Notebook: a minibinder for an anaerobic ribonucleoside-triphosphate reductase-activating protein

The target is the anaerobic ribonucleoside-triphosphate reductase-activating protein from Bacillales.

Target sequence: MRIMKIDTDATDNGNGIRTVIYVSGCTHYCEGCHNPSSWNVNNGIEYSISELIEIIEENPIADVTISGGDSLTIQYEETLMLVKEIKAKTNKNIWLYTGYVFEELPEHKKEIVHYLDVMIDGRFELSKKDLRVLFRGSSNQRIIDVQRSIIGDTTILWGRRW

Starting binder, 85 residues: MRISEILARLREEPDRVFYVRIPEDYYLIVRRDDDGRIIVKAVKKEDVPPEERAEAVEVEDEDGVDPSKITLREFVRRYGKRLVQ

The two are predicted to dock like this:
Amino acid sequence: MRIMKIDTDATDNGNGIRTVIYVSGCTHYCEGCHNPSSWNVNNGIEYSISELIEIIEENPIADVTISGGDSLTIQYEETLMLVKEIKAKTNKNIWLYTGYVFEELPEHKKEIVHYLDVMIDGRFELSKKDLRVLFRGSSNQRIIDVQRSIIGDTTILWGRRW
Amino acid sequence: MRISEILARLREEPDRVFYVRIPEDYYLIVRRDDDGRIIVKAVKKEDVPPEERAEAVEVEDEDGVDPSKITLREFVRRYGKRLVQ
């Protein structure tokens, strides 16, 4: 699959320390996007799934965040294979950024939610840009506890609880 | 504590959970999973209950480097693999 960048010890892209995989390709074309070079899938570098697992395992303390453009657009099937392999080979939790809305995810893309711990959903909206919100670029975006939402059959937001 | 002591205690007390203070107001949660593997997760201070923060341990200098005086990135690089064995 094609990857823009990998950061093995990020602190701003999910809870704790994360290995962030920036997947190339996006079809949302948001106004004021922070990373428009990510829209073209060809701007990424080719990695095999096994190479990505090796990189993910290099930092044993880090969990995984999938970001980039939008991994659920052009490279959905490759992203699905990656998250399956992460869950098969590691105990790491998975956070994923998408411009889709969780409740509106296309039917043929719903399989991936079973492998995610957290989804940060919603398109970046320049009019709602907010540098103060955690892990998000604009205030319309949400941090969703995916597994609790599936079990409860309703959208449940992720929150720090004691 | 030394890293070896933390690992030895987890062998003796498999249900034990250690909170370890590390640089930049992070903590490590160190525990065994159901398969007996050591699981290490990093969390920010705000995500750690106050009572666990009060009982958290610090890693002693085993390599001539004070673990409290290095960056979080350097700590993870030097000590991360030692903990997850």

Every structure and every outcome below is computed; nothing here has been measured in a laboratory.

Round 1 takes the starting design and makes three edits, A42F, V48L and P49L. The edited binder is predicted to bind worse, so the starting design stays the best so far. In that design A42, on the binder's third strand, lies against the target's I17, while P49, in the loop that follows, rests on the target's W162 and its neighbor V48 only grazes that residue. With the edits in place the model no longer settles on a trustworthy arrangement of the two proteins, so no new contacts can be read. One possible reason is size: a phenyl ring at 42 needs far more room than alanine's methyl group. The three edits came together, so the blame can't be assigned to any one of them.

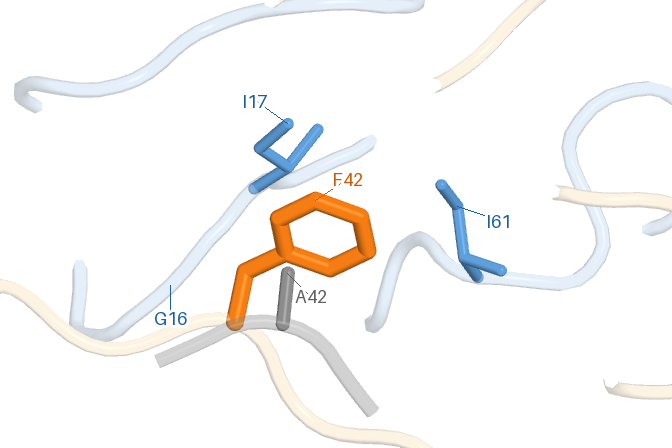
Close-up of A42F with target residues G16, I17 and I61; the old side chain is gray, the new one orange and the target's residues blue. In every panel, a dashed line is a polar contact in that particular model; the description keeps to bonds found in a majority of the models.

Round 2 also starts from the original binder, with Y26F, R37K and A42S. This version is predicted to bind better, and all three edits are carried forward. Y26 sits on the second strand, against T11, G16 and I17 of the target, and F26 keeps all three of those contacts without the hydroxyl. S42 still touches I17 and now also hydrogen-bonds to the backbone of I17 and I61. Position 37 has no lasting contact with the target before or after. K41 gives up some of its packing against the target's D63. The likeliest gain is at 42, since serine's side chain can form hydrogen bonds and alanine's can't, but the round doesn't separate the edits.

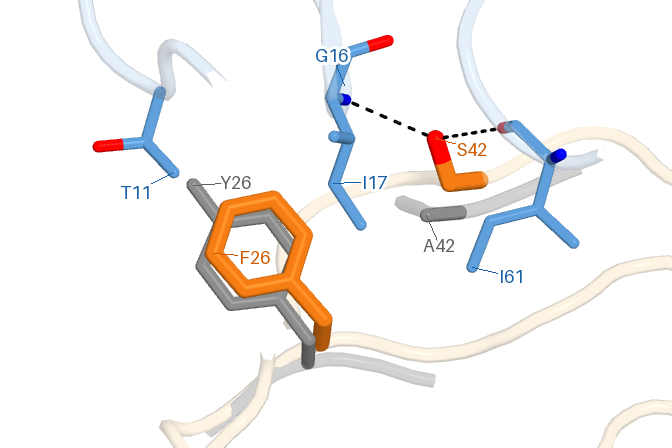
Close-up of Y26F and A42S with target residues T11, G16, I17 and I61.

Round 3 applies L28V, P50F and V84T to the best design so far. The modelled interaction gets much weaker, and the edits are dropped. Before the change, L28 on the second strand rests on the target's I61, P50 at the start of the second helix covers W162, and V84 near the end of the third helix meets P60. Afterwards the predicted complex is too uncertain to show what replaces these contacts. Valine is shorter than leucine, so it may reach I61 less well, though the other two edits could matter as much or more.

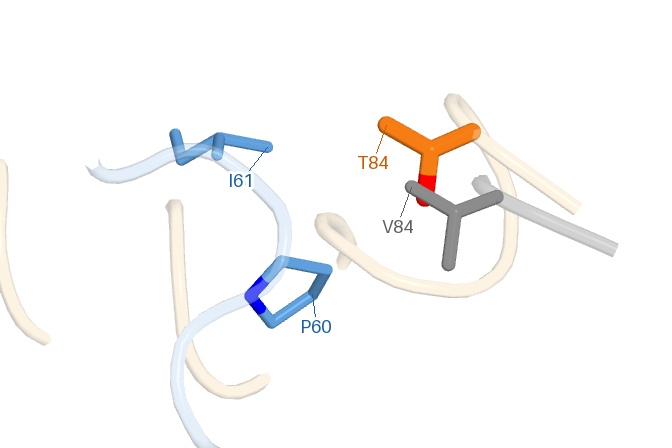
Close-up of V84T with target residues P60 and I61.

Round 4 makes a single edit, L72K. By the score the result is inferior, and L72 stays. This residue is on the binder's third helix, where its greasy side chain lies against the target's I17. With lysine there, the model gives no dependable placement of the binder. Because nothing else changed, the loss belongs to this edit. A probable reason is that lysine brings a positive charge to a spot where leucine was meeting another hydrophobic side chain.

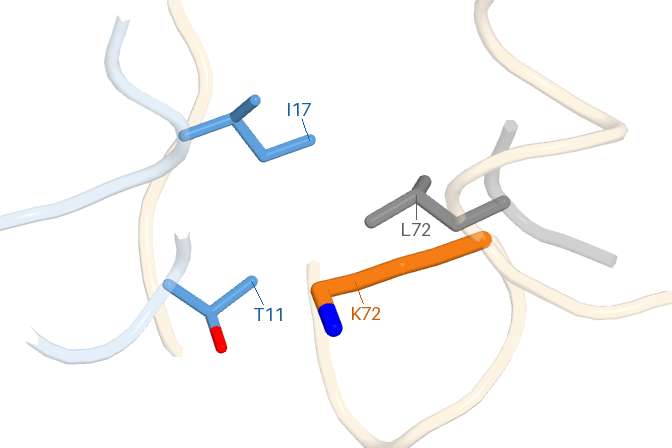
Close-up of L72K with target residues T11 and I17.

Round 5 pairs V40I with K41R, neighbors on the third strand. The pair is predicted to bind better than the best design so far, and both edits are kept. I40 rests on the target's I61, just as V40 did. R41 keeps what K41 had: a salt bridge with D63 and a side-chain hydrogen bond to the backbone of N91. The list of contacts is therefore unchanged and doesn't explain the gain by itself. Isoleucine has one more carbon than valine, which may cover I61 a little more fully, but the share due to each edit is unknown.

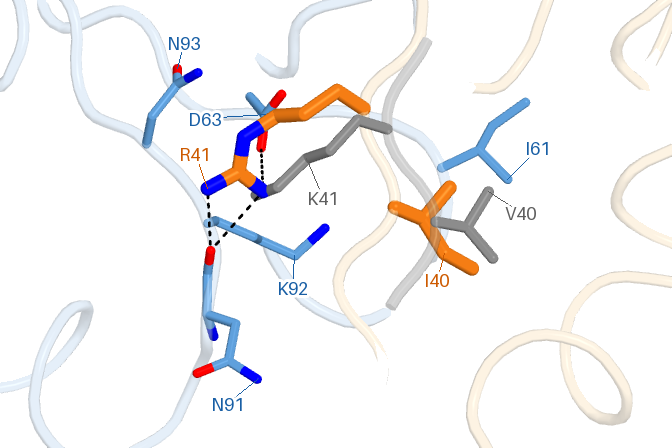
Close-up of V40I and K41R with target residues I61, D63, N91, K92 and N93.

Round 6 edits two positions that have already changed, with F26Y and S42Q. The outcome is a worse predicted binder, and F26 and S42 remain. Y26 gains a hydrogen bond to the backbone of the target's G16 but no longer touches T11 or I17. Q42 keeps serine's hydrogen bonds to the backbone of I17 and I61, and adds contact with G16 and a hydrogen bond to D63. Elsewhere, the binder's R73 and R77 pick up new interactions with D9, and V76 reaches I17. Against these gains, two salt bridges disappear: R41 with D63, and D47 with R160. Losing those charge pairs may cost more than the new hydrogen bonds return.

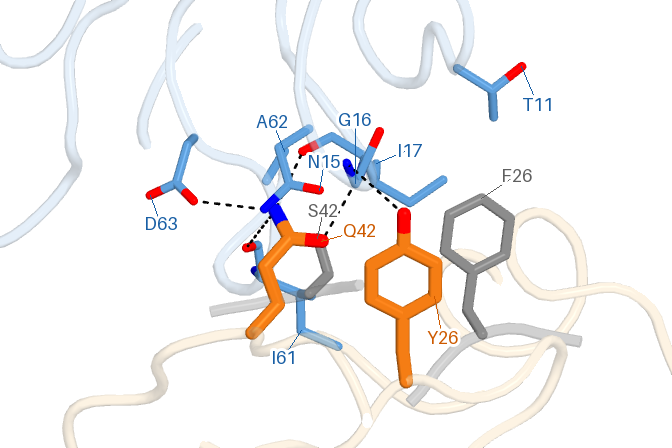
Close-up of F26Y and S42Q with target residues T11, N15, G16, I17, I61, A62 and D63.

Round 7 combines K37Q, R73N and G80Y. The modelled interaction gets weaker, and none of the three is retained. K37 had only a glancing contact with the target's N91, which Q37 loses. R73, on the third helix, held a salt bridge with D9, and N73 makes no lasting contact at all. Y80, one turn or so before the end of the same helix, does lie against P60 and I61, where G80 had scarcely met the target. Around it, however, V84 leaves P60, L72 shifts from I17 to I61, and F26 loses G16, while D47 now touches W162. A reasonable inference is that asparagine, being uncharged, can't replace arginine's pairing with D9, although the bulky Y80 may contribute to the loss.

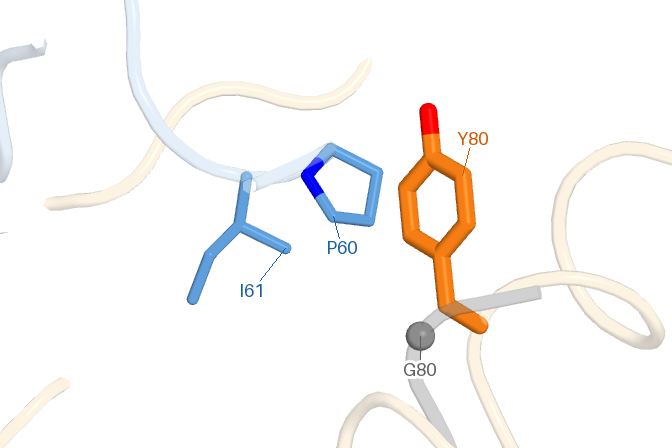
Close-up of G80Y with target residues P60 and I61.

Round 8 changes one residue, V76I. It is superior by the score, and I76 joins the best design so far. Position 76 is on the third helix, facing the target's I61, and both valine and isoleucine make that contact. As the only edit, it accounts for the predicted gain. The extra carbon probably gives I61 a little more hydrophobic surface to rest against.

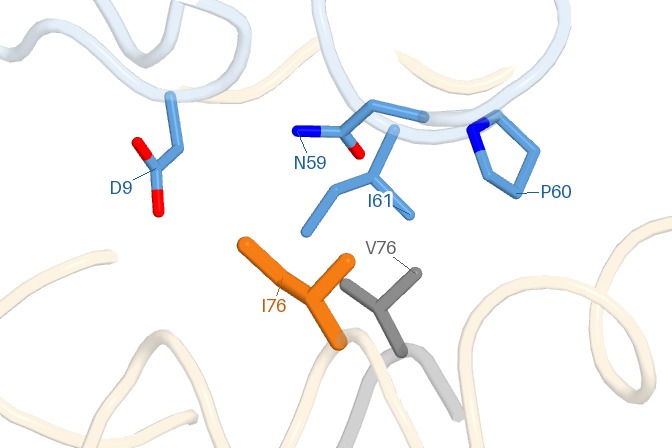
Close-up of V76I with target residues D9, N59, P60 and I61.

Round 9 is another single edit, L28I. This one is predicted to bind worse, and L28 stays. I28 still touches the target's I61 from the second strand, so the main contact survives. What disappears is the contact between I39, on the neighboring strand, and N91. Leucine and isoleucine have the same number of carbons but branch at different points, so shape rather than greasiness is the likely difference.

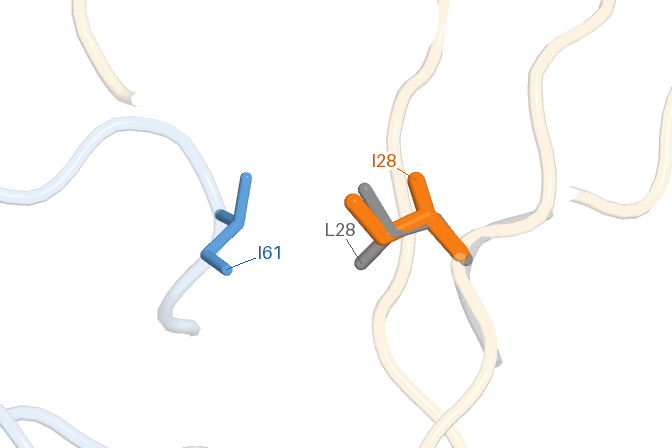
Close-up of L28I with target residue I61.

Round 10 introduces three tyrosines at once, I22Y, D47Y and R73Y. The computed result is far worse than the best design so far, and all three are rejected. I22, on the first strand, only skims I17 and I61 of the target. D47, in the loop after the third strand, forms a salt bridge with R160, and R73 forms one with D9. With the tyrosines present, the model can't place the binder with any certainty. Tyrosine is neutral, so two charge pairs lose their binder half, which may explain much of the drop, though I22Y can't be cleared.

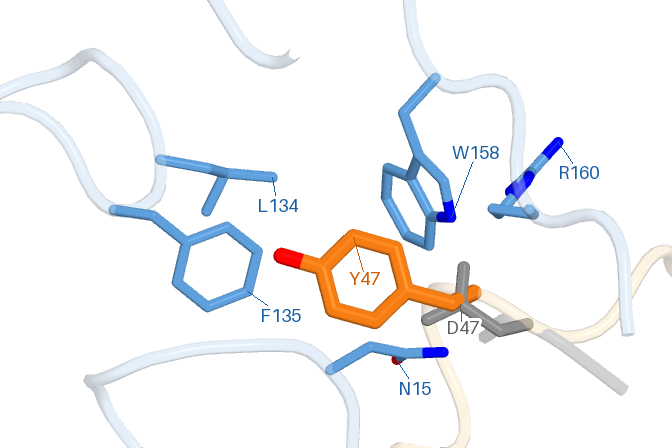
Close-up of D47Y with target residues N15, L134, F135, W158 and R160.

Round 11 brings together L28F, I39V and E46K. Predicted binding falls sharply, and the best design so far is unchanged. L28 was resting on I61, I39 on N91, and E46, in the loop beside D47, was hydrogen-bonding to R160 through its own backbone. None of these can be traced afterwards, because the predicted complex is no longer reliable. One plausible problem is that K46 puts a positive charge near the target's positively charged R160. The other two edits may also share in the loss.

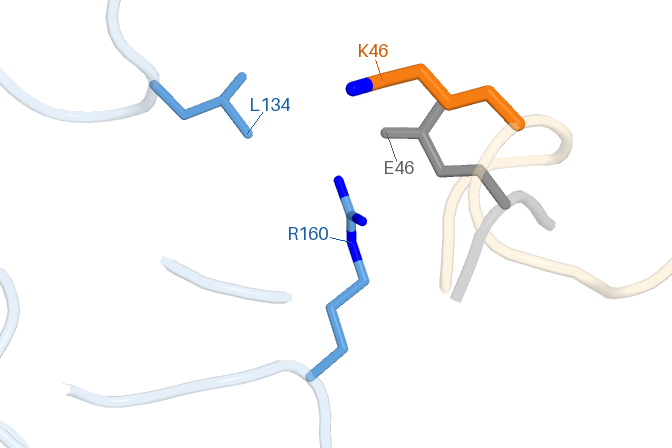
Close-up of E46K with target residues L134 and R160.

Round 12 makes two edits, I39R and G80A. Together they are predicted to bind better, and both are carried forward. R39 lies against the target's N91, as I39 did. A80 rests on P60, which G80 had met only lightly along with I61. Alanine's methyl group offers P60 a small hydrophobic surface that glycine lacks, and that may help. How the gain divides between the two positions remains open.

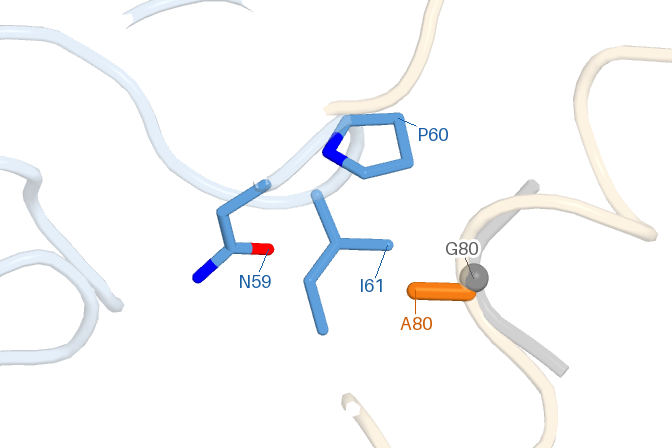
Close-up of G80A with target residues N59, P60 and I61.

Round 13 tries F26A together with R41K. The edited binder is inferior by a wide margin in the prediction, and F26 and R41 are kept. K41 holds the same salt bridge with D63 and the same hydrogen bond to the backbone of N91 as R41. A26, by contrast, makes no lasting contact, where F26 had covered T11, G16 and I17. The binder's D33 also loses a hydrogen bond to N91, while I76 gains contact with N59. The contacts point to the missing aromatic ring as the main cost, though the two edits were never tested apart.

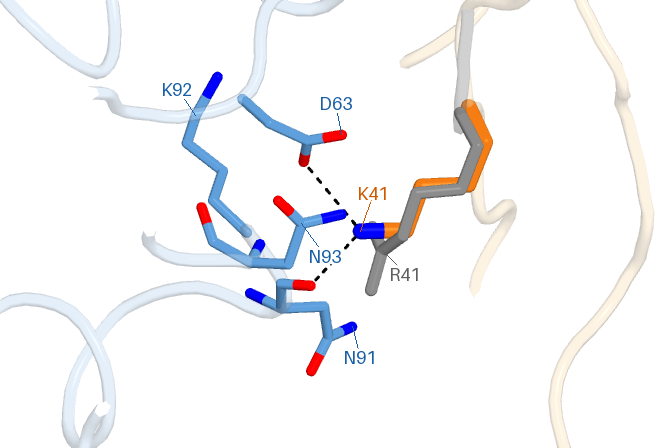
Close-up of R41K with target residues D63, N91, K92 and N93.

Round 14 consists of I22Q, E46D and D47F. It is predicted to bind far worse, and nothing is carried over. In the best design so far, E46 and D47 both form salt bridges with the target's R160, and E46 also hydrogen-bonds to W162 through its backbone. I22 adds only a light touch on I17 and I61. After the edits, the model offers no position for the binder that can be relied on. F47 has no charge to offer R160, a likely part of the loss, but the other two edits can't be ruled out.

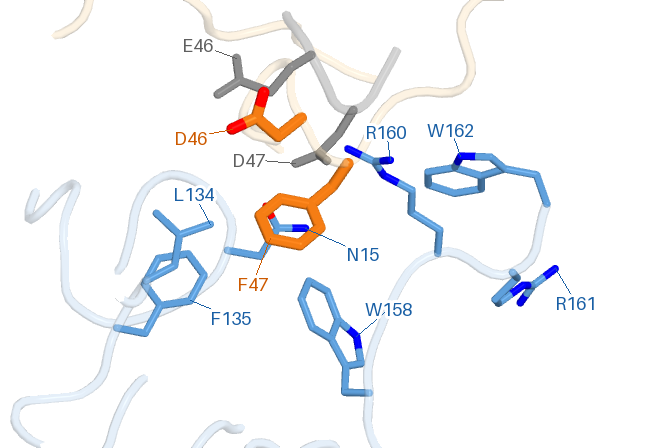
Close-up of E46D and D47F with target residues N15, L134, F135, W158, R160, R161 and W162.

Round 15 applies D35N, P49E and K81R. The modelled interaction gets stronger, and all three edits enter the best design so far. K81, on the third helix, had a salt bridge with the target's E58. R81 instead hydrogen-bonds to the backbone of E58, and like lysine it still lies against P60. E49 loses proline's contact with W162, and P50 lets go of W162 too, while I76 gains N59. Position 35 has no lasting contact in either version. These changes don't clearly explain the improvement, and no single edit can be credited with it.

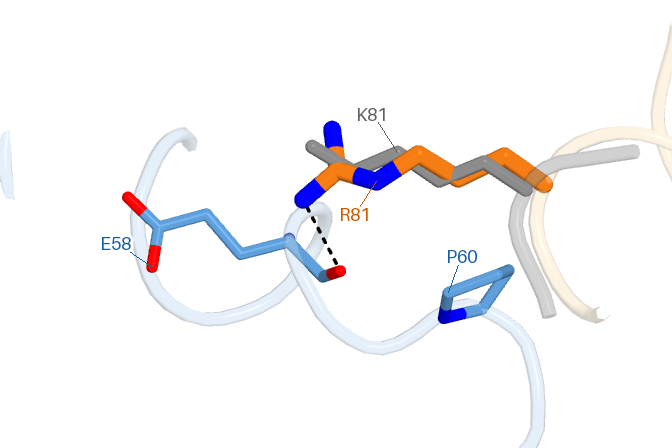
Close-up of K81R with target residues E58 and P60.

Round 16 makes one edit, F18M. The prediction comes out about level with the best design so far, so the edit isn't adopted. F18 is on the first strand and has no lasting contact with the target, and neither does M18. With both side chains away from the interface, a near-neutral result is unsurprising.

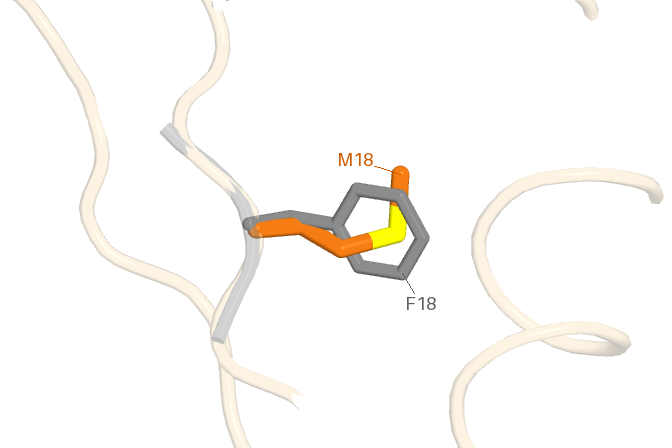
Close-up of F18M, with no target residue close enough to be drawn.

The overall best is therefore the design from round 15, which is predicted to bind far better than the starting binder.

Best design: MRISEILARLREEPDRVFYVRIPEDFYLIVRRDDNGKIRIRSVKKEDVEPEERAEAVEVEDEDGVDPSKITLREFIRRYARRLVQ

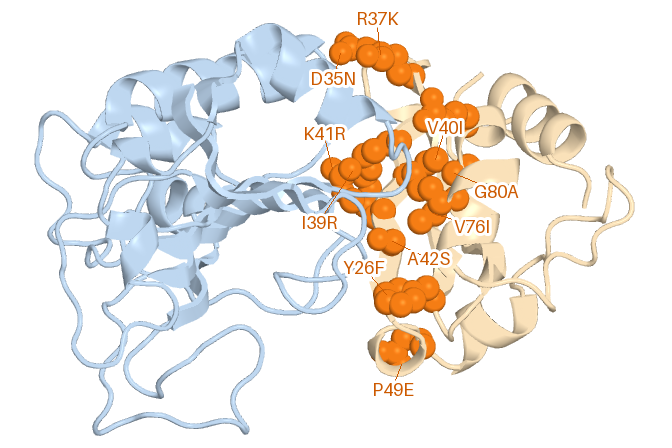
The whole complex of the best design, with the target in pale blue, the binder in pale orange and the side chains that differ from the start as orange spheres.

Taken together, the predictions favor a binder that meets this target with a hydrophobic center and charged residues around it. The target's I17 and I61 want well-fitted greasy side chains: leucine at 28 and 72, and isoleucine at 40 and 76. The evidence is firmest where an edit was made alone, with L28I and L72K losing and V76I gaining. Position 26 favors an aromatic ring against T11, G16 and I17. Phenylalanine appears better than tyrosine, and alanine does badly, though other edits were always present. Position 42 seems to suit a small polar residue. Serine is in a winning set, while phenylalanine and glutamine are in losing ones, even though glutamine makes the same backbone hydrogen bonds.

The charged partners look worth keeping: a positive side chain at 41 for D63, arginine at 73 for D9, and aspartate at 47 for R160. Neutral replacements at 73 and 47 appear only in losing sets. Near P60, alanine at 80 and arginine at 81 belong to winning sets, whereas tyrosine at 80 belongs to a losing one. Arginine at 39, beside N91, also arrives with a gain. Contact between residue 49 and W162 seems dispensable, since P49E gives it up within a winning set. The main things to avoid are a charge facing I17 from position 72, the loss of the ring at 26, and uncharged residues where the binder pairs with D9 or R160.